The target is Ficolin-1-like from Diabrotica virgifera virgifera.

Target sequence: MQTRGGGWTVVQRRIDGSVDFYRDRREYKFGFGDLNGEHWLGLENLYHLTAFKDNQLLVELVDKDGIIAYALYNSFAIGSELEDYYLNTLKGYSGDAGDSLTYHLGQKFTTKDLDLDQYSGNCAELELGAWWYNACYQSNLNGKFRNMFRTEAYSDKGINWFSFRNDKYFLSQTRMLVRPKF

Starting minibinder: RRRRRDDDDDDDRRYSRFLIQFIQQLLQQYEDEDDPEKQQLFKIVRRLAKKGKAKRALKLLIYVMNQ

Predicted complex (target, then binder):
């Protein structure tokens, strides 16, 4: 695994459902939530963090039984606002979570109020989140937080990473972290 | 100044506060920095953040992080 140096920046965290992630384009651009809790850092901030120099992306996933898995991408970047913050670069997968993000490579970031996906409807409205949706996803980390004690749901949409757990299993915690690659 | 999309001044203030908090958290990771040139640049980042110049502070911070 990577040694400390340059440090990891948390760009996304889900832990307890305290923050609503079904937000519009403006909020996803600038960021929202609590930096010491659940938050989205902001697409504009993420763009600047990844545009200057090559960055790694680390995805940390925790299932409802407390099992932790990781997906590491040695190269990660998103496009500018003029390019709709598309998933520009994703290379060098490793880890034990499986790769559920490469399906999204090249896709623009879709929110409930700006449909830029490859589906006839708005994936953000269908999946109750915001992401680099295709038609629609293999990962949905900004999806709706589901109570892990509830056995019935009106929707089977939640926080998913298909290769770790399928799309009917709701993860209990996530983090997305970036770090300059030296 | 942002583009005209009916944004209000309260949104700009919230973004600046959020960004300043982010910068302060990120700077904590570099408290033990040994390089004197980087130490001086981080001091400038802190000063810019205290003055509310959040975008300039972030741009400089990202520059230093990539050296």
């Amino acid at each position: 695994m990577q040694t400390r140096g340059g440090g990891w920046t948390v760009v996304q965290r889900r832990i307890d459902g305290s923050v609503d992630f079904y937000r519009d384009r403006r909020e996803y651009k600038f960021g929202f939530g609590d930096l010491n809790g659940e938050h989205w850092l902001g697409l504009e901030n993420l763009y600047h963090l990844t545009a200057f120099k090559d960055n790694q992306l680390l995805v940390e996933l925790v299932d409802k039984d407390g099992i932790i898995a990781y997906a590491l991408y040695n190269s990660f970047a998103i496009g500018s606002e003029l390019e709709d913050y598309y998933l520009n670069t994703l290379k060098g997968y490793s880890g034990d979570a499986g790769d559920s993000l490469t399906y999204h490579l090249g896709q623009k970031f879709t929110t409930k109020d700006l449909d830029l996906d490859q589906y006839s409807g708005n994936c953000a409205e269908l999946e109750l989140g915001a992401w680099w949706y295709n038609a629609c996803y293999q990962s949905n980390l900004n999806g709706k937080f589901r109570n892990m004690f509830r056995t019935e749901a009106y929707s089977d949409k939640g926080i998913n990473w298909f290769s770790f757990r399928n799309d009917k299993y709701f993860l209990s915690q996530t983090r997305m972290l970036v770090r300059p690659k030296f | 100044r942002r583009r005209r999309r009916d944004d209000d001044d309260d949104d700009d203030r919230r973004y600046s506060r959020f960004l300043i908090q982010f910068i302060q958290q990120l700077l904590q990771q570099y408290e033990d920095e040994d390089d004197p040139e980087k130490q001086q640049l981080f001091k400038i980042v802190r000063r810019l953040a205290k003055k509310g110049k959040a975008k300039r502070a972030l741009k400089l911070l990202i520059y230093v992080m990539n050296q």

All structures and outcomes here are computed predictions of the interface, and none has been checked by experiment.

The first variant combines Leu19→Ile and Gln25→Arg in the binder's helix 1. Leu19 only grazes target Asn45, while Gln25 hydrogen-bonds to target Asn36. Predicted affinity is far lower, so the starting design remains the incumbent, the best design so far. Arg25 keeps the Asn36 bond, rests against target Leu35 and bonds to its backbone, while Ile19 stays marginal. However, the binder shifts: its Leu58 meets target Asn45, but its Asp11 and Asn66 lose their packing on target Arg26 and Phe52, respectively. The local gains probably do not repay these losses at the ends of the interface.

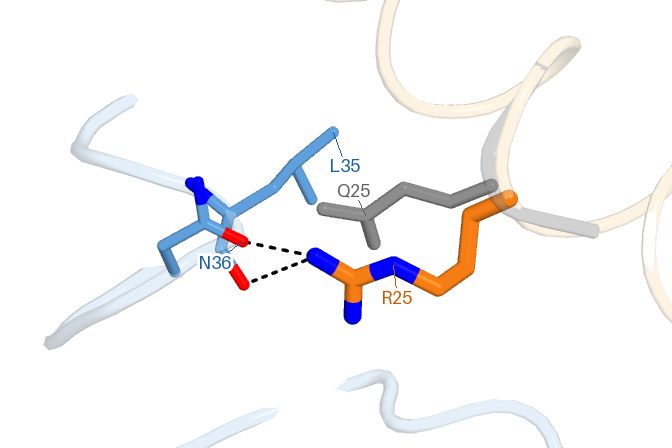
Gln25→Arg, with the old side chain in gray, the new one in orange, and target Leu35 and Asn36 in blue. Throughout, dashed lines are the polar contacts of just the one model drawn; the text follows the consensus of the predictions, so the two can differ.

The next variant pairs Asp11→Tyr in helix 1 with Met65→Glu in helix 3. Asp11 forms a salt bridge with target Arg26, and Met65 lightly touches target Thr9, Leu49, Pro180 and Phe182. The pair ranks far worse. The binder cannot be placed reliably, so there are no new contacts to read. Removing the salt bridge and putting a charge beside a mostly nonpolar patch are both plausible causes.

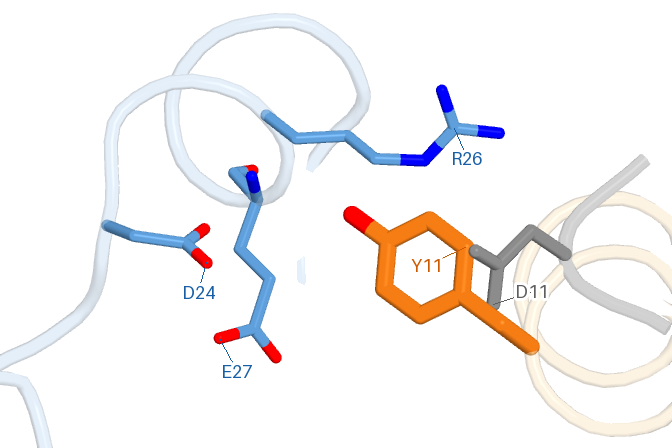
Asp11→Tyr with target Asp24, Arg26 and Glu27.

Gln25→Phe and Met65→Gln together replace the binder's hydrogen-bond partner for target Asn36 and the methionine near target Leu49 and Pro180. The predicted effect is strongly negative, and no dependable binding mode emerges. A phenylalanine side chain cannot make the Asn36 bond, and glutamine is more polar than methionine, so either mutation could be responsible.

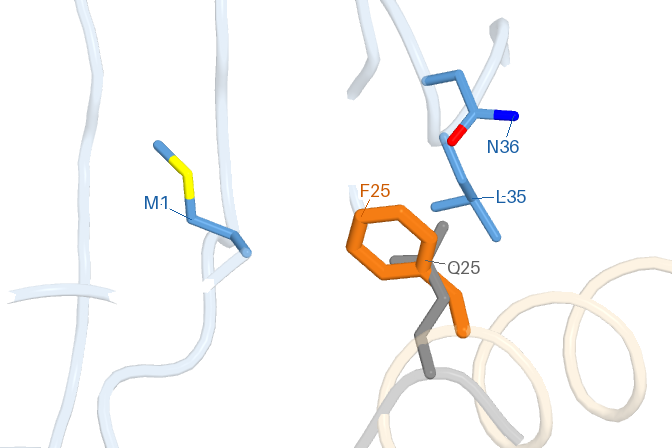
Gln25→Phe beside target Met1, Leu35 and Asn36.

Another variant carries Phe18→Leu and Gln25→Met. Phe18, in helix 1, lies against target Gly31, Phe32, Leu35 and Leu41, and Gln25 supplies the bond to target Asn36. These mutations are expected to reduce affinity greatly, and the binder's position becomes uncertain. Leucine may cover this loop surface less well than a flat ring, while methionine lacks glutamine's hydrogen-bonding amide. The two effects cannot be separated here.

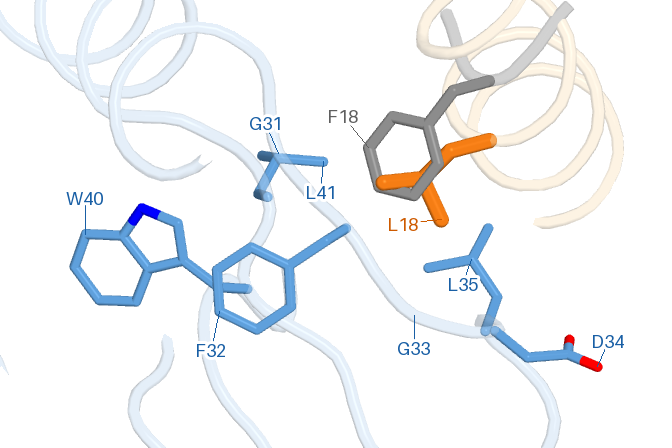
Phe18→Leu among target residues including Gly31, Phe32, Leu35 and Leu41.

Phe18→Pro and Phe22→Tyr alter two binder rings a helical turn apart. Both touch target Leu41, and Phe22 also reaches target Thr9. This variant ranks far below the incumbent and has no trustworthy modelled pose. Proline removes the ring at position 18 and tends to disrupt a helix, which makes it a likely culprit, although the tyrosine hydroxyl may add a cost of its own.

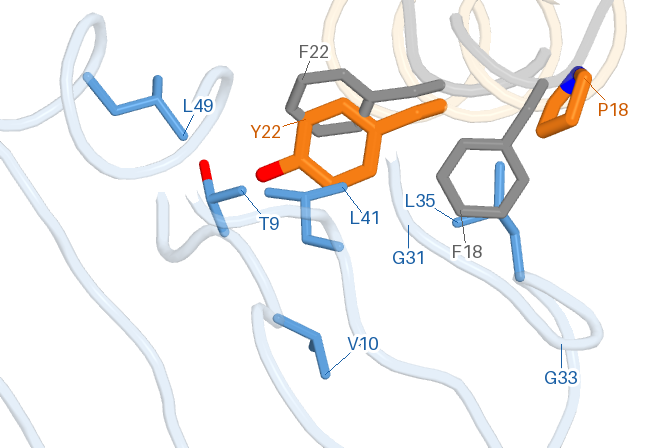
Phe18→Pro and Phe22→Tyr laid onto the earlier design's pose, with target residues including Thr9, Gly31, Leu35 and Leu41.

Tyr15→Asn is a single mutation in helix 1, where the tyrosine leans on target Phe30 and hydrogen-bonds to target Asn45. Predicted affinity is about the same, and the incumbent keeps Tyr15. Asn15 still contacts Phe30 but does not make the Asn45 bond, which suggests that this bond contributes little in the starting design.

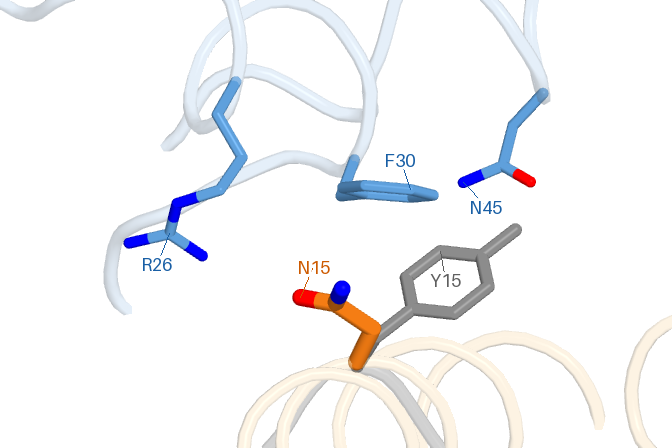
Tyr15→Asn with target Arg26, Phe30 and Asn45.

Phe18→Trp enlarges the binder ring that sits against target Gly31, Phe32, Leu35 and Leu41. Predicted affinity is higher, and this variant becomes the incumbent. Trp18 retains those contacts, extends to target Gly33, and hydrogen-bonds to the target backbone at Phe30 and Leu41. The indole offers a broader face and an NH group that phenylalanine lacks. That probably suits a site where glycines leave the backbone accessible next to nonpolar side chains.

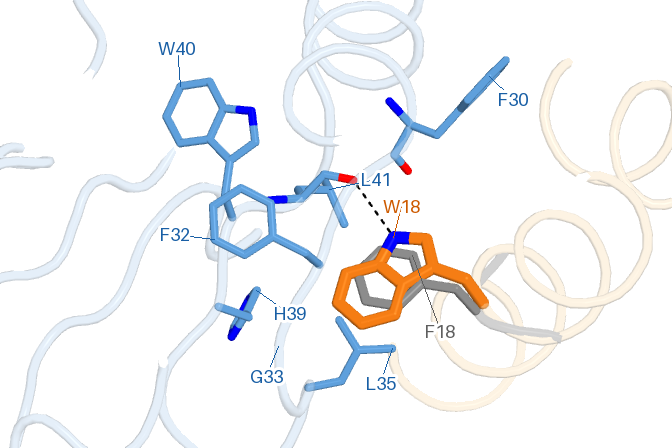
Phe18→Trp among target residues including Phe30, Phe32, Gly33, Leu35 and Leu41.

With Trp18 in place, the next variant adds Phe22→Tyr and Gln67→Thr. Phe22 contacts target Thr9 and Leu41, while Gln67, at the binder's C-terminus, brushes target Phe52 and Phe182. The result ranks far worse. Tyr22 has the same packing partners as before, and Thr67 makes no lasting contact, so the contacts hardly explain so large a drop. One possibility is that the tyrosine hydroxyl is shielded from water without finding a partner, but the terminal mutation cannot be ruled out.

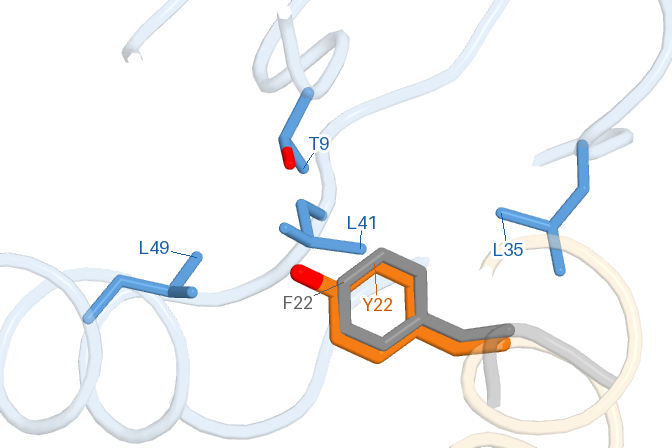
Phe22→Tyr with target Thr9, Leu35, Leu41 and Leu49.

Asn66→Lys changes the end of helix 3, where the incumbent's asparagine rests on target Phe52, Lys53 and Pro180. The predicted effect is negative. Lys66 hydrogen-bonds to the target backbone at His48, Leu49 and Ala51, and both packs against Lys53 and bonds to it through its own backbone. It no longer packs on Phe52 or Pro180, however, and binder Met65 also loses its packing on Pro180. The added hydrogen bonds seem to be worth less than the lost nonpolar contact, and a positive charge beside target Lys53 may also be unfavorable.

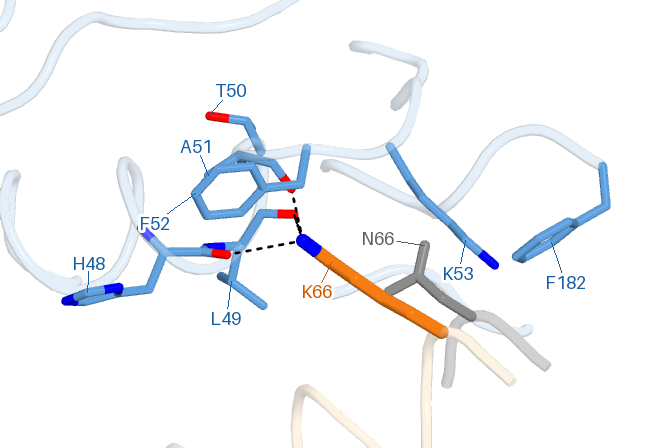
Asn66→Lys beside the target stretch from His48 to Lys53, and Phe182.

Phe22→Leu and Asn66→Ile come together, replacing the binder ring on target Thr9 and Leu41 and the amide on target Phe52, Lys53 and Pro180. The pair is expected to enhance affinity, and both mutations join Trp18 in the new incumbent. Leu22 lies against target Leu41 and Asn45, while Ile66 keeps the asparagine's partners. Elsewhere, binder Gln29 gains contact with target Gly7, and binder Met65 eases away from Pro180. The smaller leucine may let helix 1 settle more comfortably, and isoleucine is chemically compatible with Phe52 and Pro180, but this variant alone cannot assign the gain.

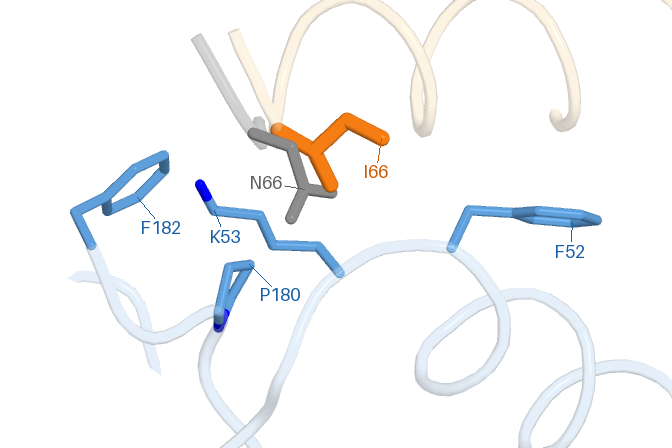
Asn66→Ile with target Phe52, Lys53, Pro180 and Phe182.

Tyr15→Asn is next combined with Leu19→Arg. In the incumbent, Tyr15 contacts target Phe30 and bonds to target Asn45, which Leu19 just reaches. Predicted affinity is lower. Asn15 and Arg19 make only glancing contact, with target Arg26 and Phe30 respectively. Binder Trp18 loses its bond to the target Leu41 backbone, and binder Leu26 and Gln29 lose their packing on target Thr9 and Gly7. New contacts from binder Leu22 to target Leu35 and from binder Ile62 to target Asn45 apparently do not make up for a less well seated helix 1.

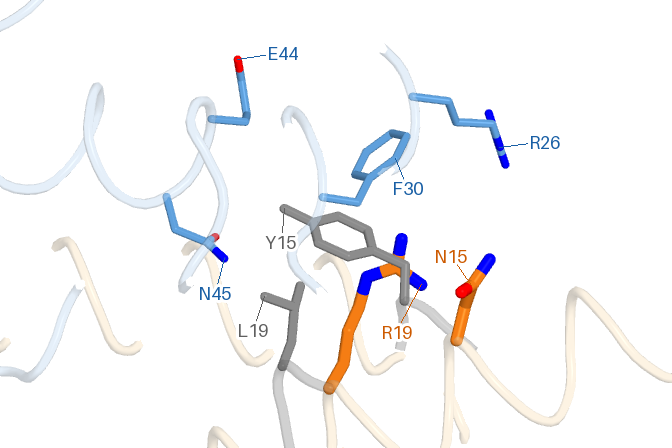
Tyr15→Asn and Leu19→Arg with target Arg26, Phe30, Glu44 and Asn45.

Tyr15→Asn is then made alone on the same incumbent, again removing the side chain that spans target Phe30 and Asn45. It ranks far worse. Asn15 still touches Phe30, but binder Trp18 loses its bonds to the target backbone at Phe30 and Leu41, along with its contact with Gly33. Tyr15 may therefore hold the helix where Trp18 can make these interactions, which would explain why the same mutation is neutral in the starting design with Phe18. The contacts do not clearly show why the penalty is milder with Arg19 present.

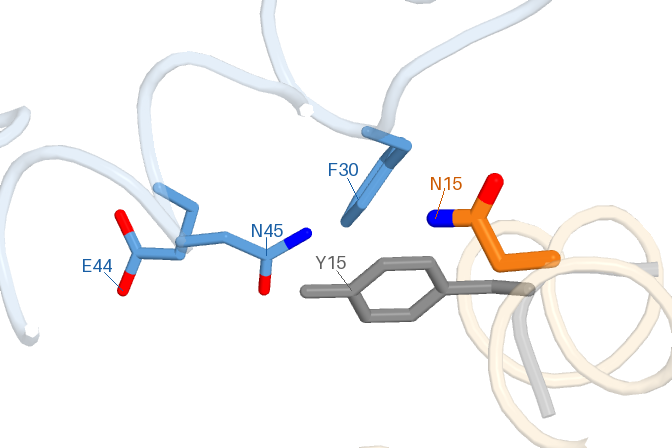
Tyr15→Asn beside target Phe30, Glu44 and Asn45.

Asp11→Glu lengthens the binder's acidic side chain that pairs with target Arg26. Predicted affinity is essentially unchanged, so Asp11 stays. Glu11 preserves both the packing and the salt bridge, suggesting that the flexible arginine can accommodate a carboxylate at either length.

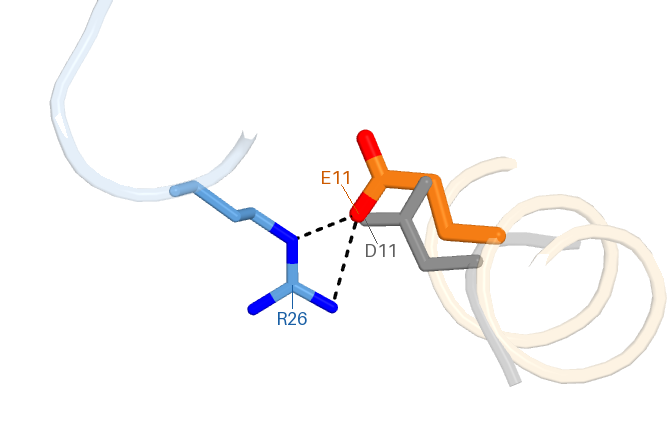
Asp11→Glu with target Arg26.

Met65→Phe puts a ring in helix 3, where methionine loosely borders target Thr9, Leu49, Pro180 and Phe182. The mutation is expected to reduce affinity sharply. Phe65 only skims Pro180 and Phe182, and its binder neighbor Ile66 loses its packing on Pro180. A rigid ring probably fits this space less well than a flexible chain, even though both are nonpolar. Light contact evidently does not mean that a position is free to change.

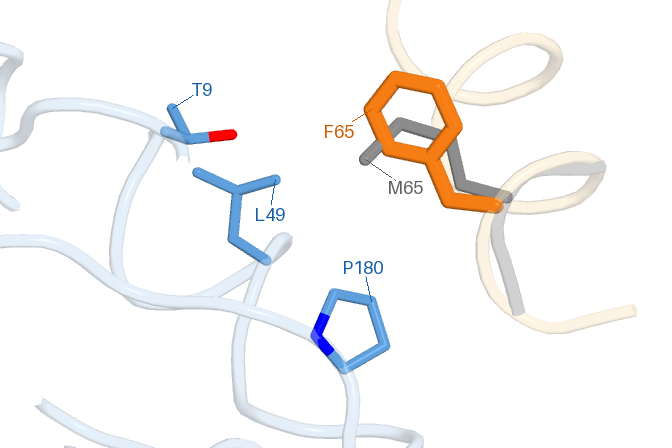
Met65→Phe with target Thr9, Leu49 and Pro180.

Arg13→Lys is paired with Ile66→Asn, which restores the starting residue at that position. Arg13, in helix 1, has no persistent contact with the target, while Ile66 sits on target Phe52, Lys53 and Pro180. The variant ranks about level with the incumbent, which is retained. Lys13 also stays clear of the target, and Asn66 keeps the same partners while adding a backbone hydrogen bond to Lys53. Unless the two mutations offset each other, this points to Leu22 as the likelier source of the earlier paired gain.

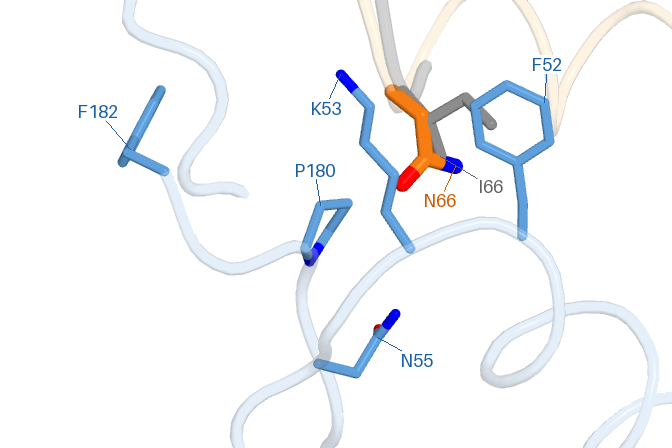
Ile66→Asn with target Phe52, Lys53, Asn55, Pro180 and Phe182.

Tyr15→Asn is also tried with Gln28→Glu, both in helix 1. Tyr15 engages target Phe30 and Asn45, whereas Gln28 has no regular partner on the target. Predicted affinity is far lower. Glu28 remains out of contact and Asn15 stays on Phe30. Binder Trp18 again loses its packing on target Gly33 and its bonds to the Phe30 and Leu41 backbone, bonding instead to the backbone of Gly33, while binder Leu22 picks up target Leu35. The resemblance to Tyr15→Asn alone on this incumbent suggests that losing the tyrosine is enough to explain the drop.

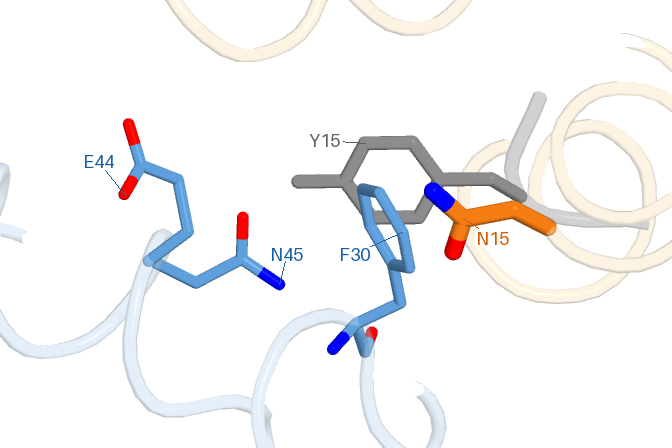
Tyr15→Asn near target Phe30, Glu44 and Asn45.

The best design overall carries Phe18→Trp, Phe22→Leu and Asn66→Ile. It ranks far better than the starting design, and its interface is predicted with confidence.

Final sequence: RRRRRDDDDDDDRRYSRWLIQLIQQLLQQYEDEDDPEKQQLFKIVRRLAKKGKAKRALKLLIYVMIQ

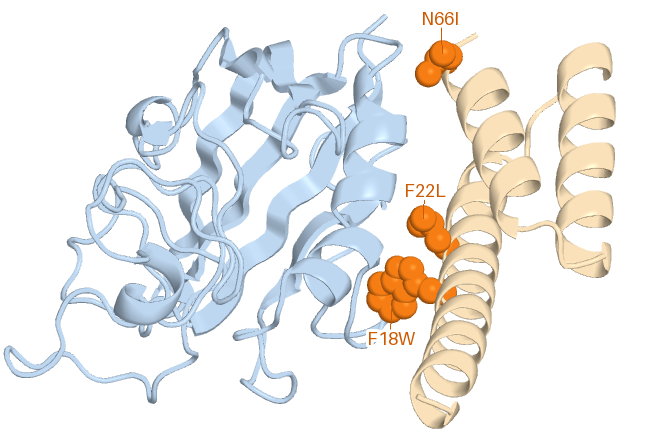
The whole final complex, with the target in pale blue, the binder in pale orange, and the side chains from Phe18→Trp, Phe22→Leu and Asn66→Ile as orange spheres.

Against this target, the predictions favor a binder whose helix 1 is anchored by tryptophan at position 18, covering the target loop around Gly31 to Leu35 and hydrogen-bonding to nearby backbone. They favor keeping Tyr15 alongside it, on target Phe30 and Asn45. Position 22 appears to prefer a compact nonpolar side chain such as leucine against target Leu41, and position 11 accepts either aspartate or glutamate opposite target Arg26. Further along, binder Gln25 bonds to target Asn36, Leu26 rests on target Thr9, and Gln29 meets target Gly7 and the Trp8 backbone, though none of these three is tested alone.

In helix 3, binder Ile62, which is never varied, covers target His48 and Leu49. The predictions favor a flexible methionine at 65 and, at 66, a modestly sized residue, isoleucine or asparagine, that stays on target Phe52 and Pro180. They disfavor phenylalanine at 65, lysine at 66, and asparagine at 15 in the final design. Replacing Gln25, or using leucine or proline at 18, tyrosine at 11 or 22, or a polar residue at 65, also ranks poorly, although that evidence comes only from paired mutations. Added hydrogen bonds accompany higher predicted affinity here only when the existing packing is preserved.